Target, acyl carrier protein: MTKEEVFNKIADMVADQFSIDRDTIKGDLNFQNDLDADSIDFVEFVLSLESTFGTDISDEDAENIKTIDEAVDYVMSNADNK

Starting antibody Fv, numbered sequentially along each chain: VH: QVQLQQSGAELVKPGASVKLSCKASGYTHSIGLDYWVKQRPGQGLEWIGEILTVNDKTNFNEKFKSKATLTVDKSSSTAYMQLSSLTSEDSAVYYCTRYDRVPYWGQGTLVTVSA VL: DIQMTQSPASLSVSVGETVTITCRASENIGKRLAWYQQKQGKSPQLLVYAVSKLADGVPSRFSGSGSGTQYSLKINSLQSEDFGSYYCQHYYRNLPTFGGGTKLEIK

The two are predicted to dock like this:
Amino acid sequence: MTKEEVFNKIADMVADQFSIDRDTIKGDLNFQNDLDADSIDFVEFVLSLESTFGTDISDEDAENIKTIDEAVDYVMSNADNK
Amino acid sequence: QVQLQQSGAELVKPGASVKLSCKASGYTHSIGLDYWVKQRPGQGLEWIGEILTVNDKTNFNEKFKSKATLTVDKSSSTAYMQLSSLTSEDSAVYYCTRYDRVPYWGQGTLVTVSA
Amino acid sequence: DIQMTQSPASLSVSVGETVTITCRASENIGKRLAWYQQKQGKSPQLLVYAVSKLADGVPSRFSGSGSGTQYSLKINSLQSEDFGSYYCQHYYRNLPTFGGGTKLEIK
Repeated sequence: MTKEEVFNKIADMVADQFSIDRDTIKGDLNFQNDLDADSIDFVEFVLSLESTFGTDISDEDAENIKTIDEAVDYVMSNADNK
Repeated sequence: QVQLQQSGAELVKPGASVKLSCKASGYTHSIGLDYWVKQRPGQGLEWIGEILTVNDKTNFNEKFKSKATLTVDKSSSTAYMQLSSLTSEDSAVYYCTRYDRVPYWGQGTLVTVSA
Repeated sequence: DIQMTQSPASLSVSVGETVTITCRASENIGKRLAWYQQKQGKSPQLLVYAVSKLADGVPSRFSGSGSGTQYSLKINSLQSEDFGSYYCQHYYRNLPTFGGGTKLEIK
């Protein structure tokens, strides 16, 4: 997958999970600051990344995923990219 | 297929503390949200508090904020709850849970506070 | 805090009947609602999550529905193994809370 394809897939996931307008989602969207994500929101998002992209995300890596762009960068570096 | 195994029943005296454990197995993800539930005999379920394994951030039901302390040992996949200054009101079954797309529950630990 | 009001508190029914248990949230919780069954002396068992999704191994006679602040658990063709207590729970935002429970007794 290209970086653009990964971004679009993650943005679709976020739009669905948080019930927000897909068109408002930009790469710098911050889960805590812009979405007020709670603990369950964050765990669900990380688990969705793992299942969607075939990866296992450590606690250290998950803590560094604060924005859409950071999630995209993680996936591009660590997941199977077909 | 996550399984949660809780520590055994406790019989303790008023004023003491107790530390309950909850070991997760069959778990393939490192991230998790652990929370604890109290149930007194013949009563409903009461949420105590939670701990996020990523950063050890806790949130508590205000009723339990001074009663319960939550910790996680990530290397052993074990969550702990310490209950302090025990009274007869603390006699209950305590359940741990782990959220992994759905909540998985431990078998419960009976705590009996008796003089 | 979001309060969950569950009704009825108890219900006595015969095998083969259809039962509906309701749960009202004090504010909109969306799809963040679960139902549990608890048999005496056992831990709660997840029946339904996300309002209407059945947990693995749960018979299709159980169904969940609702939206906004009103939610229901329905048990079609009640079986003898269905007796016990039922709880709704929200998990929307922090401080998830449980409904007061419904004790289902089989005549």

Every structure and outcome here came from prediction, and no binding was measured.

## Variant 1

Heavy-chain S30H with light-chain Y91H and P96W outperformed the starting design in silico and became the parent. Heavy-chain His30, in CDR-H1, kept serine's hydrogen bond to the target's Ile57 backbone and also lay against Ile57, Ser58 and Asp59. In CDR-L3, His91 stayed on target Ile40 and added a hydrogen bond to Asp38, while Trp96 reached Ile40 where proline had made no stable contact. Fuller burial of this hydrophobic residue may have helped, although the swaps were not tested separately.

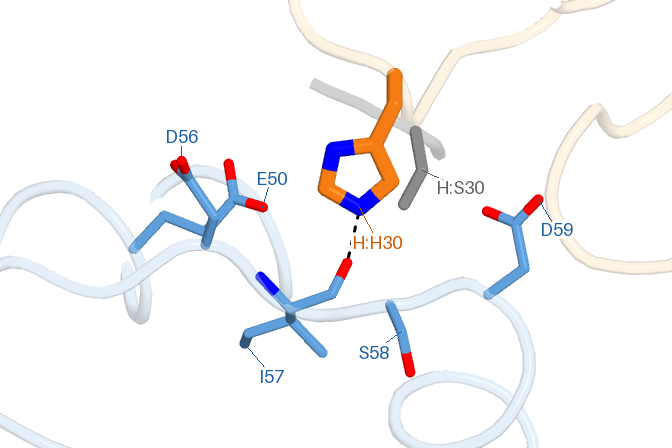
Heavy-chain S30H is shown near target Glu50 and Asp56 to Asp59, with the old side chain gray, the new one orange and target residues blue. Dashes in these pictures mark polar contacts in a single prediction; some don't hold up in repeat predictions, and the text doesn't count them.

## Variant 2

The predicted effect of heavy-chain I31Y, N55Y and R101W with light-chain Y92N was negative. Heavy-chain Tyr31 gave up isoleucine's contact with target Val43 and extended toward Leu47 and Glu50. Heavy-chain Tyr55 traded a hydrogen bond to target Glu63 for one to the Ala62 backbone, and Trp101 added Ser48 to its contact with Leu47. Light-chain Asn92 lost tyrosine's hydrogen bond to target Asp36. The larger rings may have disturbed the existing fit, since heavy-chain His30 and Lys74 also lost polar contacts.

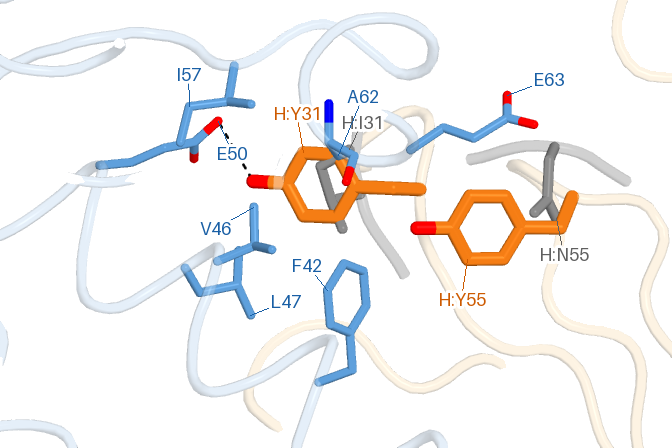
Heavy-chain I31Y and N55Y are shown with target Phe42, Val46, Leu47, Glu50, Ala62 and Glu63.

## Variant 3

Heavy-chain H29T and I31F together underperformed the parent in silico. In the parent's CDR-H1, His29 had rested on target Leu47, and Ile31 on Val43, Val46 and Asp59. The variant could not be placed reliably, so its contacts were unknown. A rigid phenyl ring may have fitted poorly beside the valines, but the change at position 29 could also have been responsible.

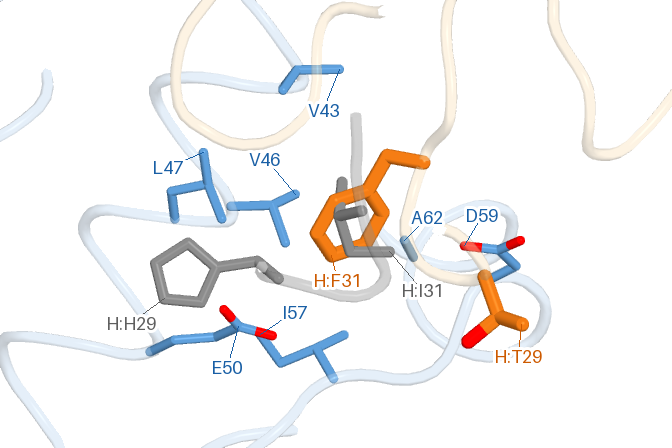
Heavy-chain I31F and H29T are shown with target Val43, Val46, Leu47, Glu50 and Ile57.

## Variant 4

Heavy-chain L33R combined with Y99G had a strongly negative predicted effect. Heavy-chain Leu33 had contacted target Ser39 and Ile40, while Tyr99, in CDR-H3, had covered Ile40, Val43 and Glu44 and hydrogen-bonded to Glu44. No dependable binding mode emerged. Removing the ring and introducing a charge probably deprived Ile40 of much of its nonpolar cover.

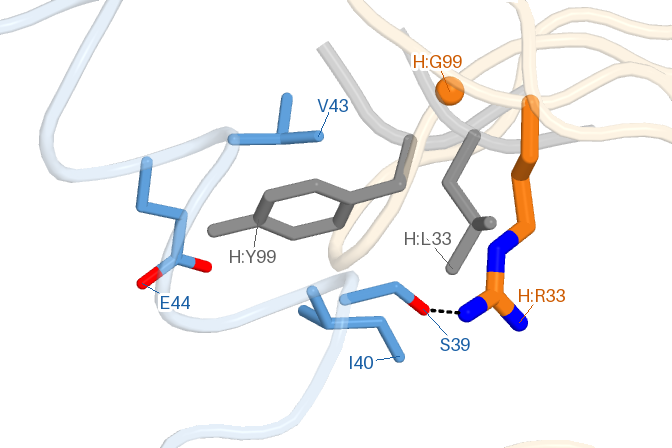
Heavy-chain L33R and Y99G are shown with target Ser39, Ile40, Val43 and Glu44.

## Variant 5

With heavy-chain G32R and Y99S and light-chain H91D, the design underperformed by a wide margin in silico. Its position on the target was uncertain. Heavy-chain Gly32 had only grazed target Val43 and may have left no room for arginine, while Ser99 lacked the ring that had covered Ile40 and Val43. Light-chain Asp91 replaced a hydrogen-bond partner of target Asp38 with a like charge. Any of these could have contributed.

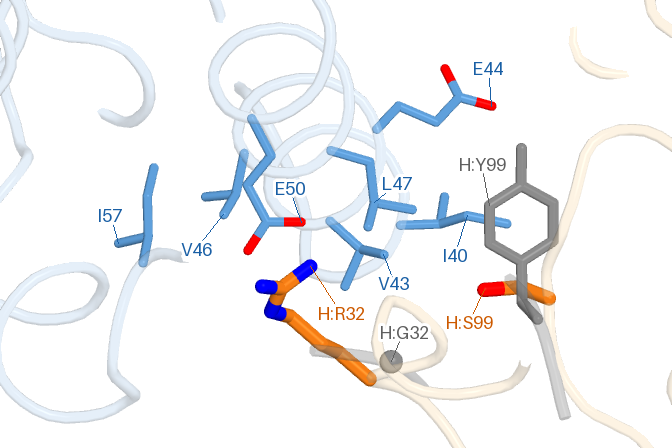
Heavy-chain Y99S and G32R are shown with target Ile40, Val43, Glu44 and Leu47, with the variant laid onto the parent's pose.

## Variant 6

Pairing heavy-chain T53P with light-chain N94D gave a positive predicted effect, and both swaps were kept. Heavy-chain Pro53, in CDR-H2, merely brushed target Asp59, as threonine had. Light-chain Asp94 preserved asparagine's hydrogen bonds to target Ser39 but put a negative charge beside Asp38, and light-chain His91 lost its bond to that residue. The contacts did not explain the gain, although proline may have stiffened its loop in a useful shape.

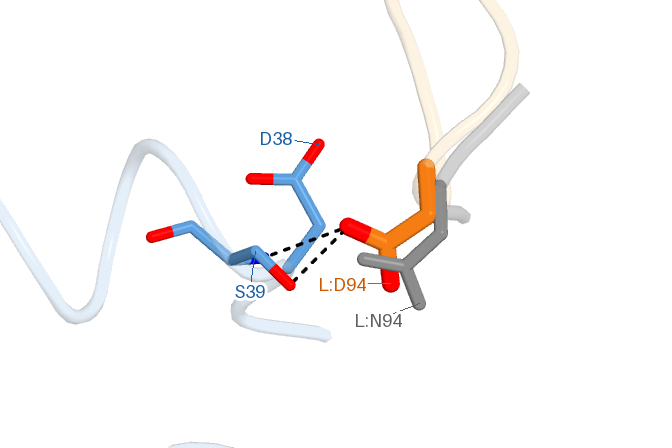
Light-chain N94D is shown with target Asp38 and Ser39.

## Variant 7

The single heavy-chain swap R101Y outperformed the parent in silico and was carried forward. Arginine at this CDR-H3 position had lain against target Leu47 without forming a salt bridge. Tyrosine kept that contact, extended it to Glu44, and hydrogen-bonded to Ser48 and the Glu44 backbone. A ring with a polar tip apparently suited this partly hydrophobic helix face better than a flexible cation, despite the target's acidity.

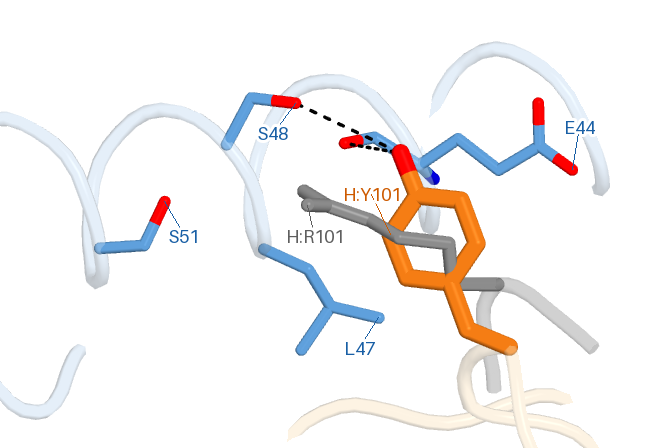
Heavy-chain R101Y is shown with target Glu44, Leu47, Ser48 and Ser51.

## Variant 8

Heavy-chain P53K and light-chain D94Y had a large negative predicted effect. Heavy-chain Lys53 hardly reached target Asp59 and formed no salt bridge. Light-chain Tyr94 bonded to the target's Ala37 backbone but lost aspartate's hydrogen bonds with Asp38, Ser39 and Ile40. A compact polar residue seemed to fit the start of this helix better, though losing the proline may also have mattered.

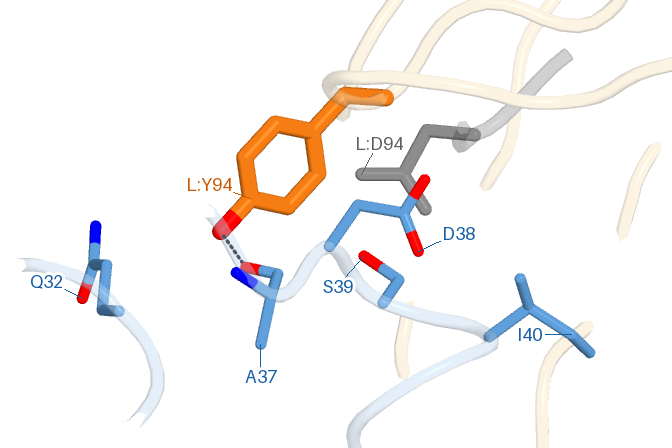
Light-chain D94Y is shown with target Ala37, Asp38, Ser39 and Ile40.

## Variant 9

The variant carrying heavy-chain L33A, L52I and D100K markedly underperformed in silico. Heavy-chain Ala33 no longer reached target Ile40, Ile52 retained little of leucine's contact with Ser39, and Lys100 lost aspartate's contact with Leu47. The antibody shifted, and heavy-chain Ile31 left target Val43. A new salt bridge from light-chain Lys31 to target Asp16 apparently did not make up for the lost packing.

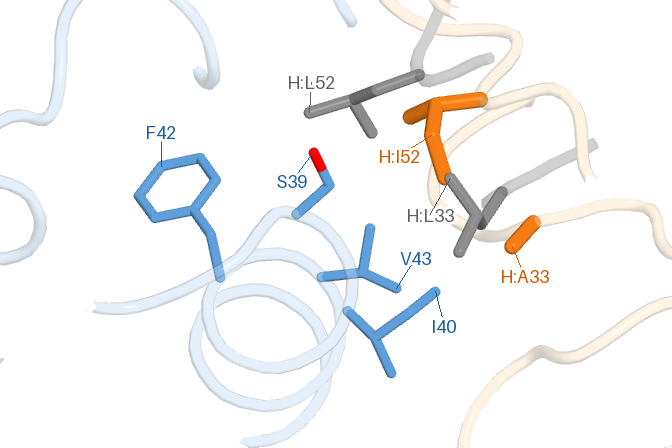
Heavy-chain L52I and L33A are shown with target Ser39, Ile40, Phe42 and Val43.

## Variant 10

On its own, heavy-chain N55R had a negative predicted effect. This CDR-H2 asparagine had only skimmed target Glu63, and arginine settled against Phe42 instead of pairing with the acid. Neighboring heavy-chain Val54 lost its contact with Glu63, and light-chain Arg32 lost its salt bridge to target Glu44. As with tyrosine earlier, a larger residue reached Phe42 without improving the design, suggesting that extra bulk here disturbed the fit.

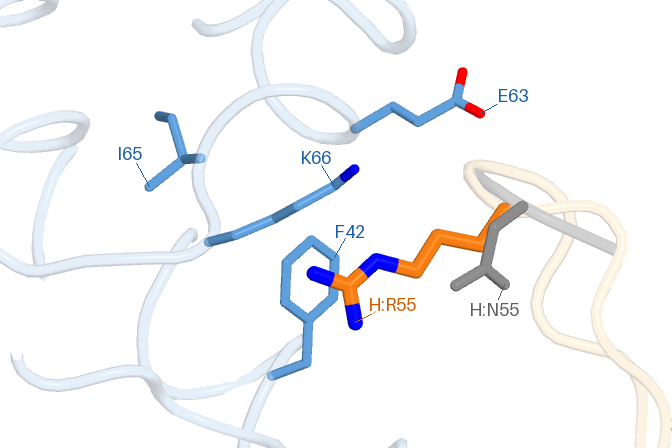
Heavy-chain N55R is shown with target Phe42, Glu63, Ile65 and Lys66.

## Variant 11

Heavy-chain H29Y and I31N with light-chain D94R severely underperformed the parent in silico. The prediction offered no trustworthy placement. In the parent, heavy-chain His29 had bonded to target Glu50, and Ile31 had nestled among Val43, Val46, Ile57 and Ala62. An amide in that nonpolar site was a plausible liability, as was a long arginine where light-chain Asp94 had bonded to the target's backbone.

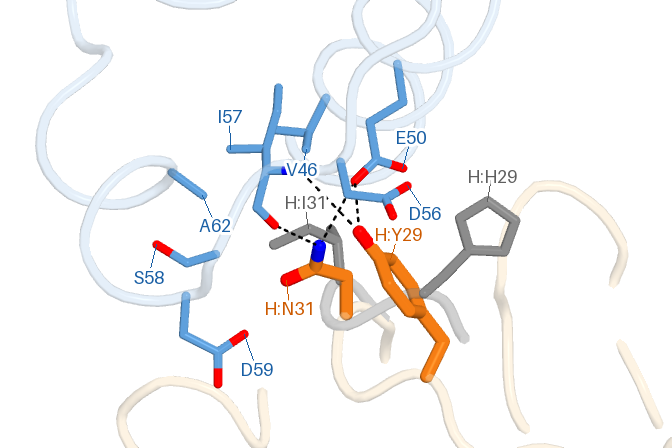
Heavy-chain I31N and H29Y are shown with target Val46, Glu50, Ile57, Asp59 and Ala62.

## Variant 12

The light-chain reversion D94N was about neutral in silico, and the parent was retained. Asparagine removed the like charge beside target Asp38 and still hydrogen-bonded to Ser39, but lost the bonds with the Asp38 and Ile40 region that aspartate had additionally made. Size and hydrogen bonding therefore seemed more important here than charge. The result also hinted that heavy-chain T53P had supplied the gain in variant 6, although the background had since changed.

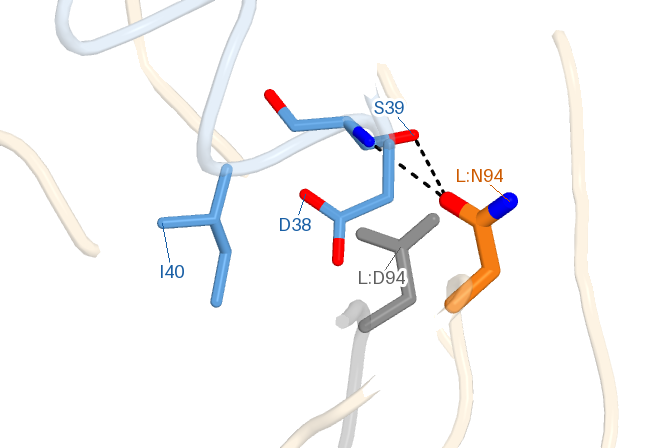
Light-chain D94N is shown with target Asp38, Ser39 and Ile40.

## Variant 13

Combining heavy-chain I31T with light-chain R93N, D94N and L95Q had essentially no predicted effect, and the swaps were not adopted. Heavy-chain Thr31 stayed on target Val46 and exchanged its other packing for hydrogen bonds to the Ile57 and Ser58 backbone. Threonine is β-branched like isoleucine, which may explain why it was tolerated. Light-chain Asn93 and Asn94 kept their backbone bonds to target Asp38, and Gln95 lost only a marginal contact with Ile40.

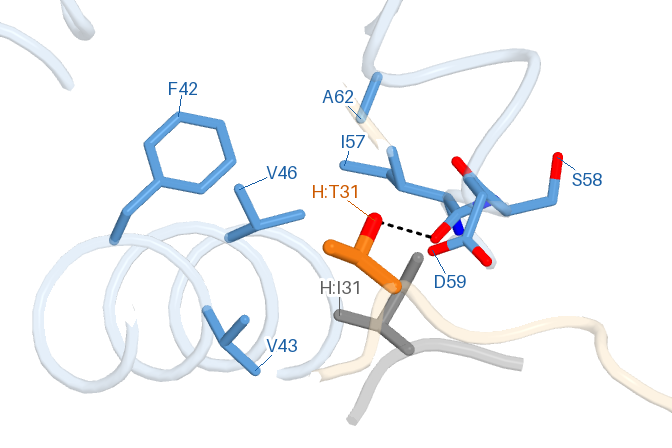
Heavy-chain I31T is shown with target Val43, Val46, Ile57, Ser58 and Ala62.

## Variant 14

Heavy-chain D100S and light-chain R32Y outperformed the parent in silico and replaced it. Both swaps reduced direct contact: heavy-chain Ser100 scarcely met target Leu47, and light-chain Tyr32, in CDR-L1, lost arginine's salt bridge to Glu44 without finding a stable partner. Meanwhile, heavy-chain His30 took over the bond to target Glu50 from His29, which paired backbone to backbone with Ser58. This rearrangement, or the removal of an acid near an acidic target, may have accounted for the gain.

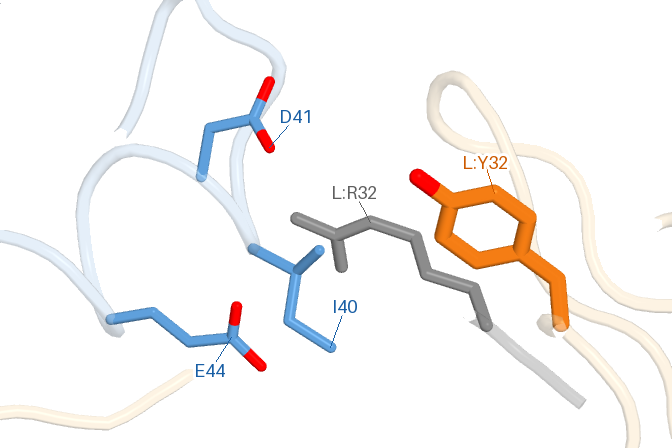
Light-chain R32Y is shown with target Ile40, Asp41 and Glu44.

## Variant 15

The predicted effect was positive for heavy-chain H29K with light-chain I29S, V51A and R93N, and all were carried forward. Heavy-chain Lys29 kept histidine's contact with target Asp56 and its backbone bond to Ser58. Light-chain Asn93 likewise kept the backbone bond to target Asp38, while Ser29 and Ala51 remained outside the interface. Nearby, light-chain Lys31 gained a salt bridge to target Asp41, and Tyr32 now bonded to Asp41 and lay against Ile40. The benefit may thus have been indirect, through repositioning of CDR-L1.

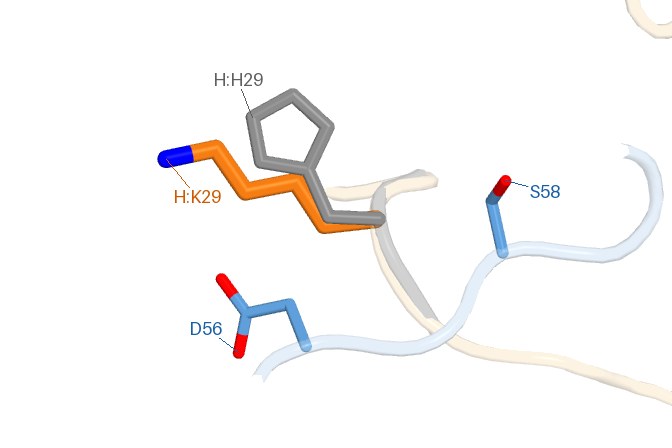
Heavy-chain H29K is shown with target Asp56 and Ser58.

## Variant 16

Heavy-chain E50P and Y101F with light-chain Y32F and N93Y underperformed in silico. Heavy-chain Phe101 remained on target Leu47 but lost the hydrogen bonds to Glu50 and the Leu47 backbone. Light-chain Phe32 lost both the bond to target Asp41 and the packing against Ile40 and Glu44. Light-chain Tyr93 gave up the backbone bond to target Asp38, and heavy-chain Pro50 lost a faint contact with Ser39. The missing tyrosine hydroxyls were a likely cause, though neither was tested alone.

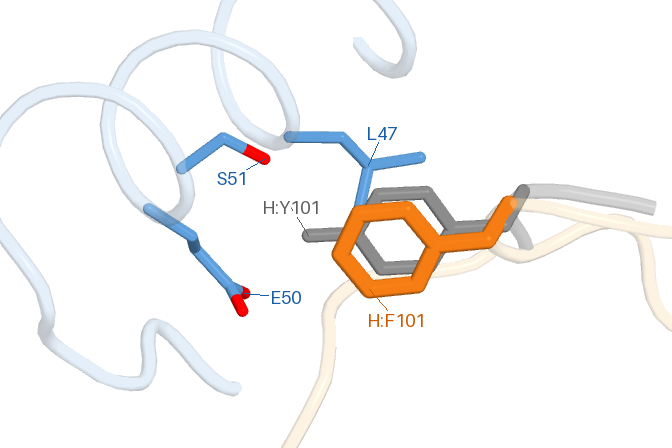
Heavy-chain Y101F is shown with target Leu47, Glu50 and Ser51.

## Final design

Variant 15 was the best overall, far outperforming the starting design in silico with a confidently predicted interface. It carried heavy-chain H29K, S30H, T53P, D100S and R101Y and light-chain I29S, R32Y, V51A, Y91H, R93N, N94D and P96W.

Final sequence: VH: QVQLQQSGAELVKPGASVKLSCKASGYTKHIGLDYWVKQRPGQGLEWIGEILPVNDKTNFNEKFKSKATLTVDKSSSTAYMQLSSLTSEDSAVYYCTRYSYVPYWGQGTLVTVSA VL: DIQMTQSPASLSVSVGETVTITCRASENSGKYLAWYQQKQGKSPQLLVYAASKLADGVPSRFSGSGSGTQYSLKINSLQSEDFGSYYCQHHYNDLWTFGGGTKLEIK

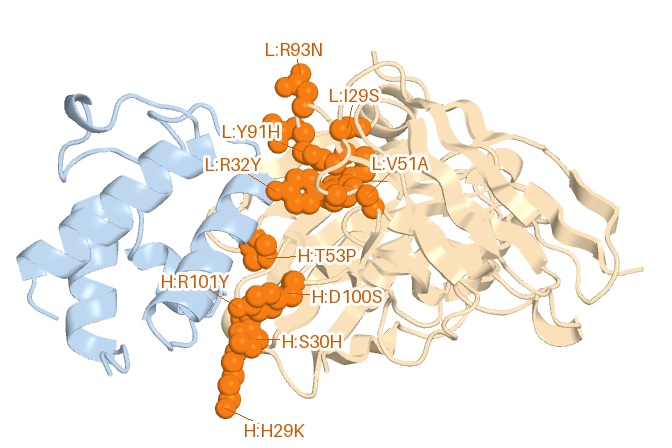
The final complex is shown with the target pale blue, the antibody pale orange and side chains differing from the start as orange spheres.

The predictions favored nonpolar cover for the target's helix from Ile40 to Leu47. Target Ile40 was enclosed by heavy-chain Leu33 and Tyr99 and light-chain Tyr32, His91 and Trp96. The patch formed by target Phe42, Val43, Val46, Leu47 and Ala62 suited a β-branched residue at heavy-chain 31, with Val54 alongside.

At the acidic rim, the predictions favored side chains that could both pack and hydrogen-bond: heavy-chain His30 and Tyr101 at target Glu50, heavy-chain Tyr99 at Glu44, and light-chain Tyr32 at Asp41. A compact Asp or Asn at light-chain 94 suited target Asp38 and Ser39. Salt bridges ran from light-chain Lys31 and heavy-chain Arg98 and Lys74 to target Asp41, Asp59 and Glu63, respectively.

Positive charge was not a general remedy, however, as arginine was disfavored at heavy-chain 55 and bettered by tyrosine at 101. On evidence from combined swaps, the predictions also argued against shrinking heavy-chain Leu33 or Tyr99, placing bulky residues at heavy-chain 31 or light-chain 94, and removing the hydroxyls of heavy-chain Tyr101 and light-chain Tyr32.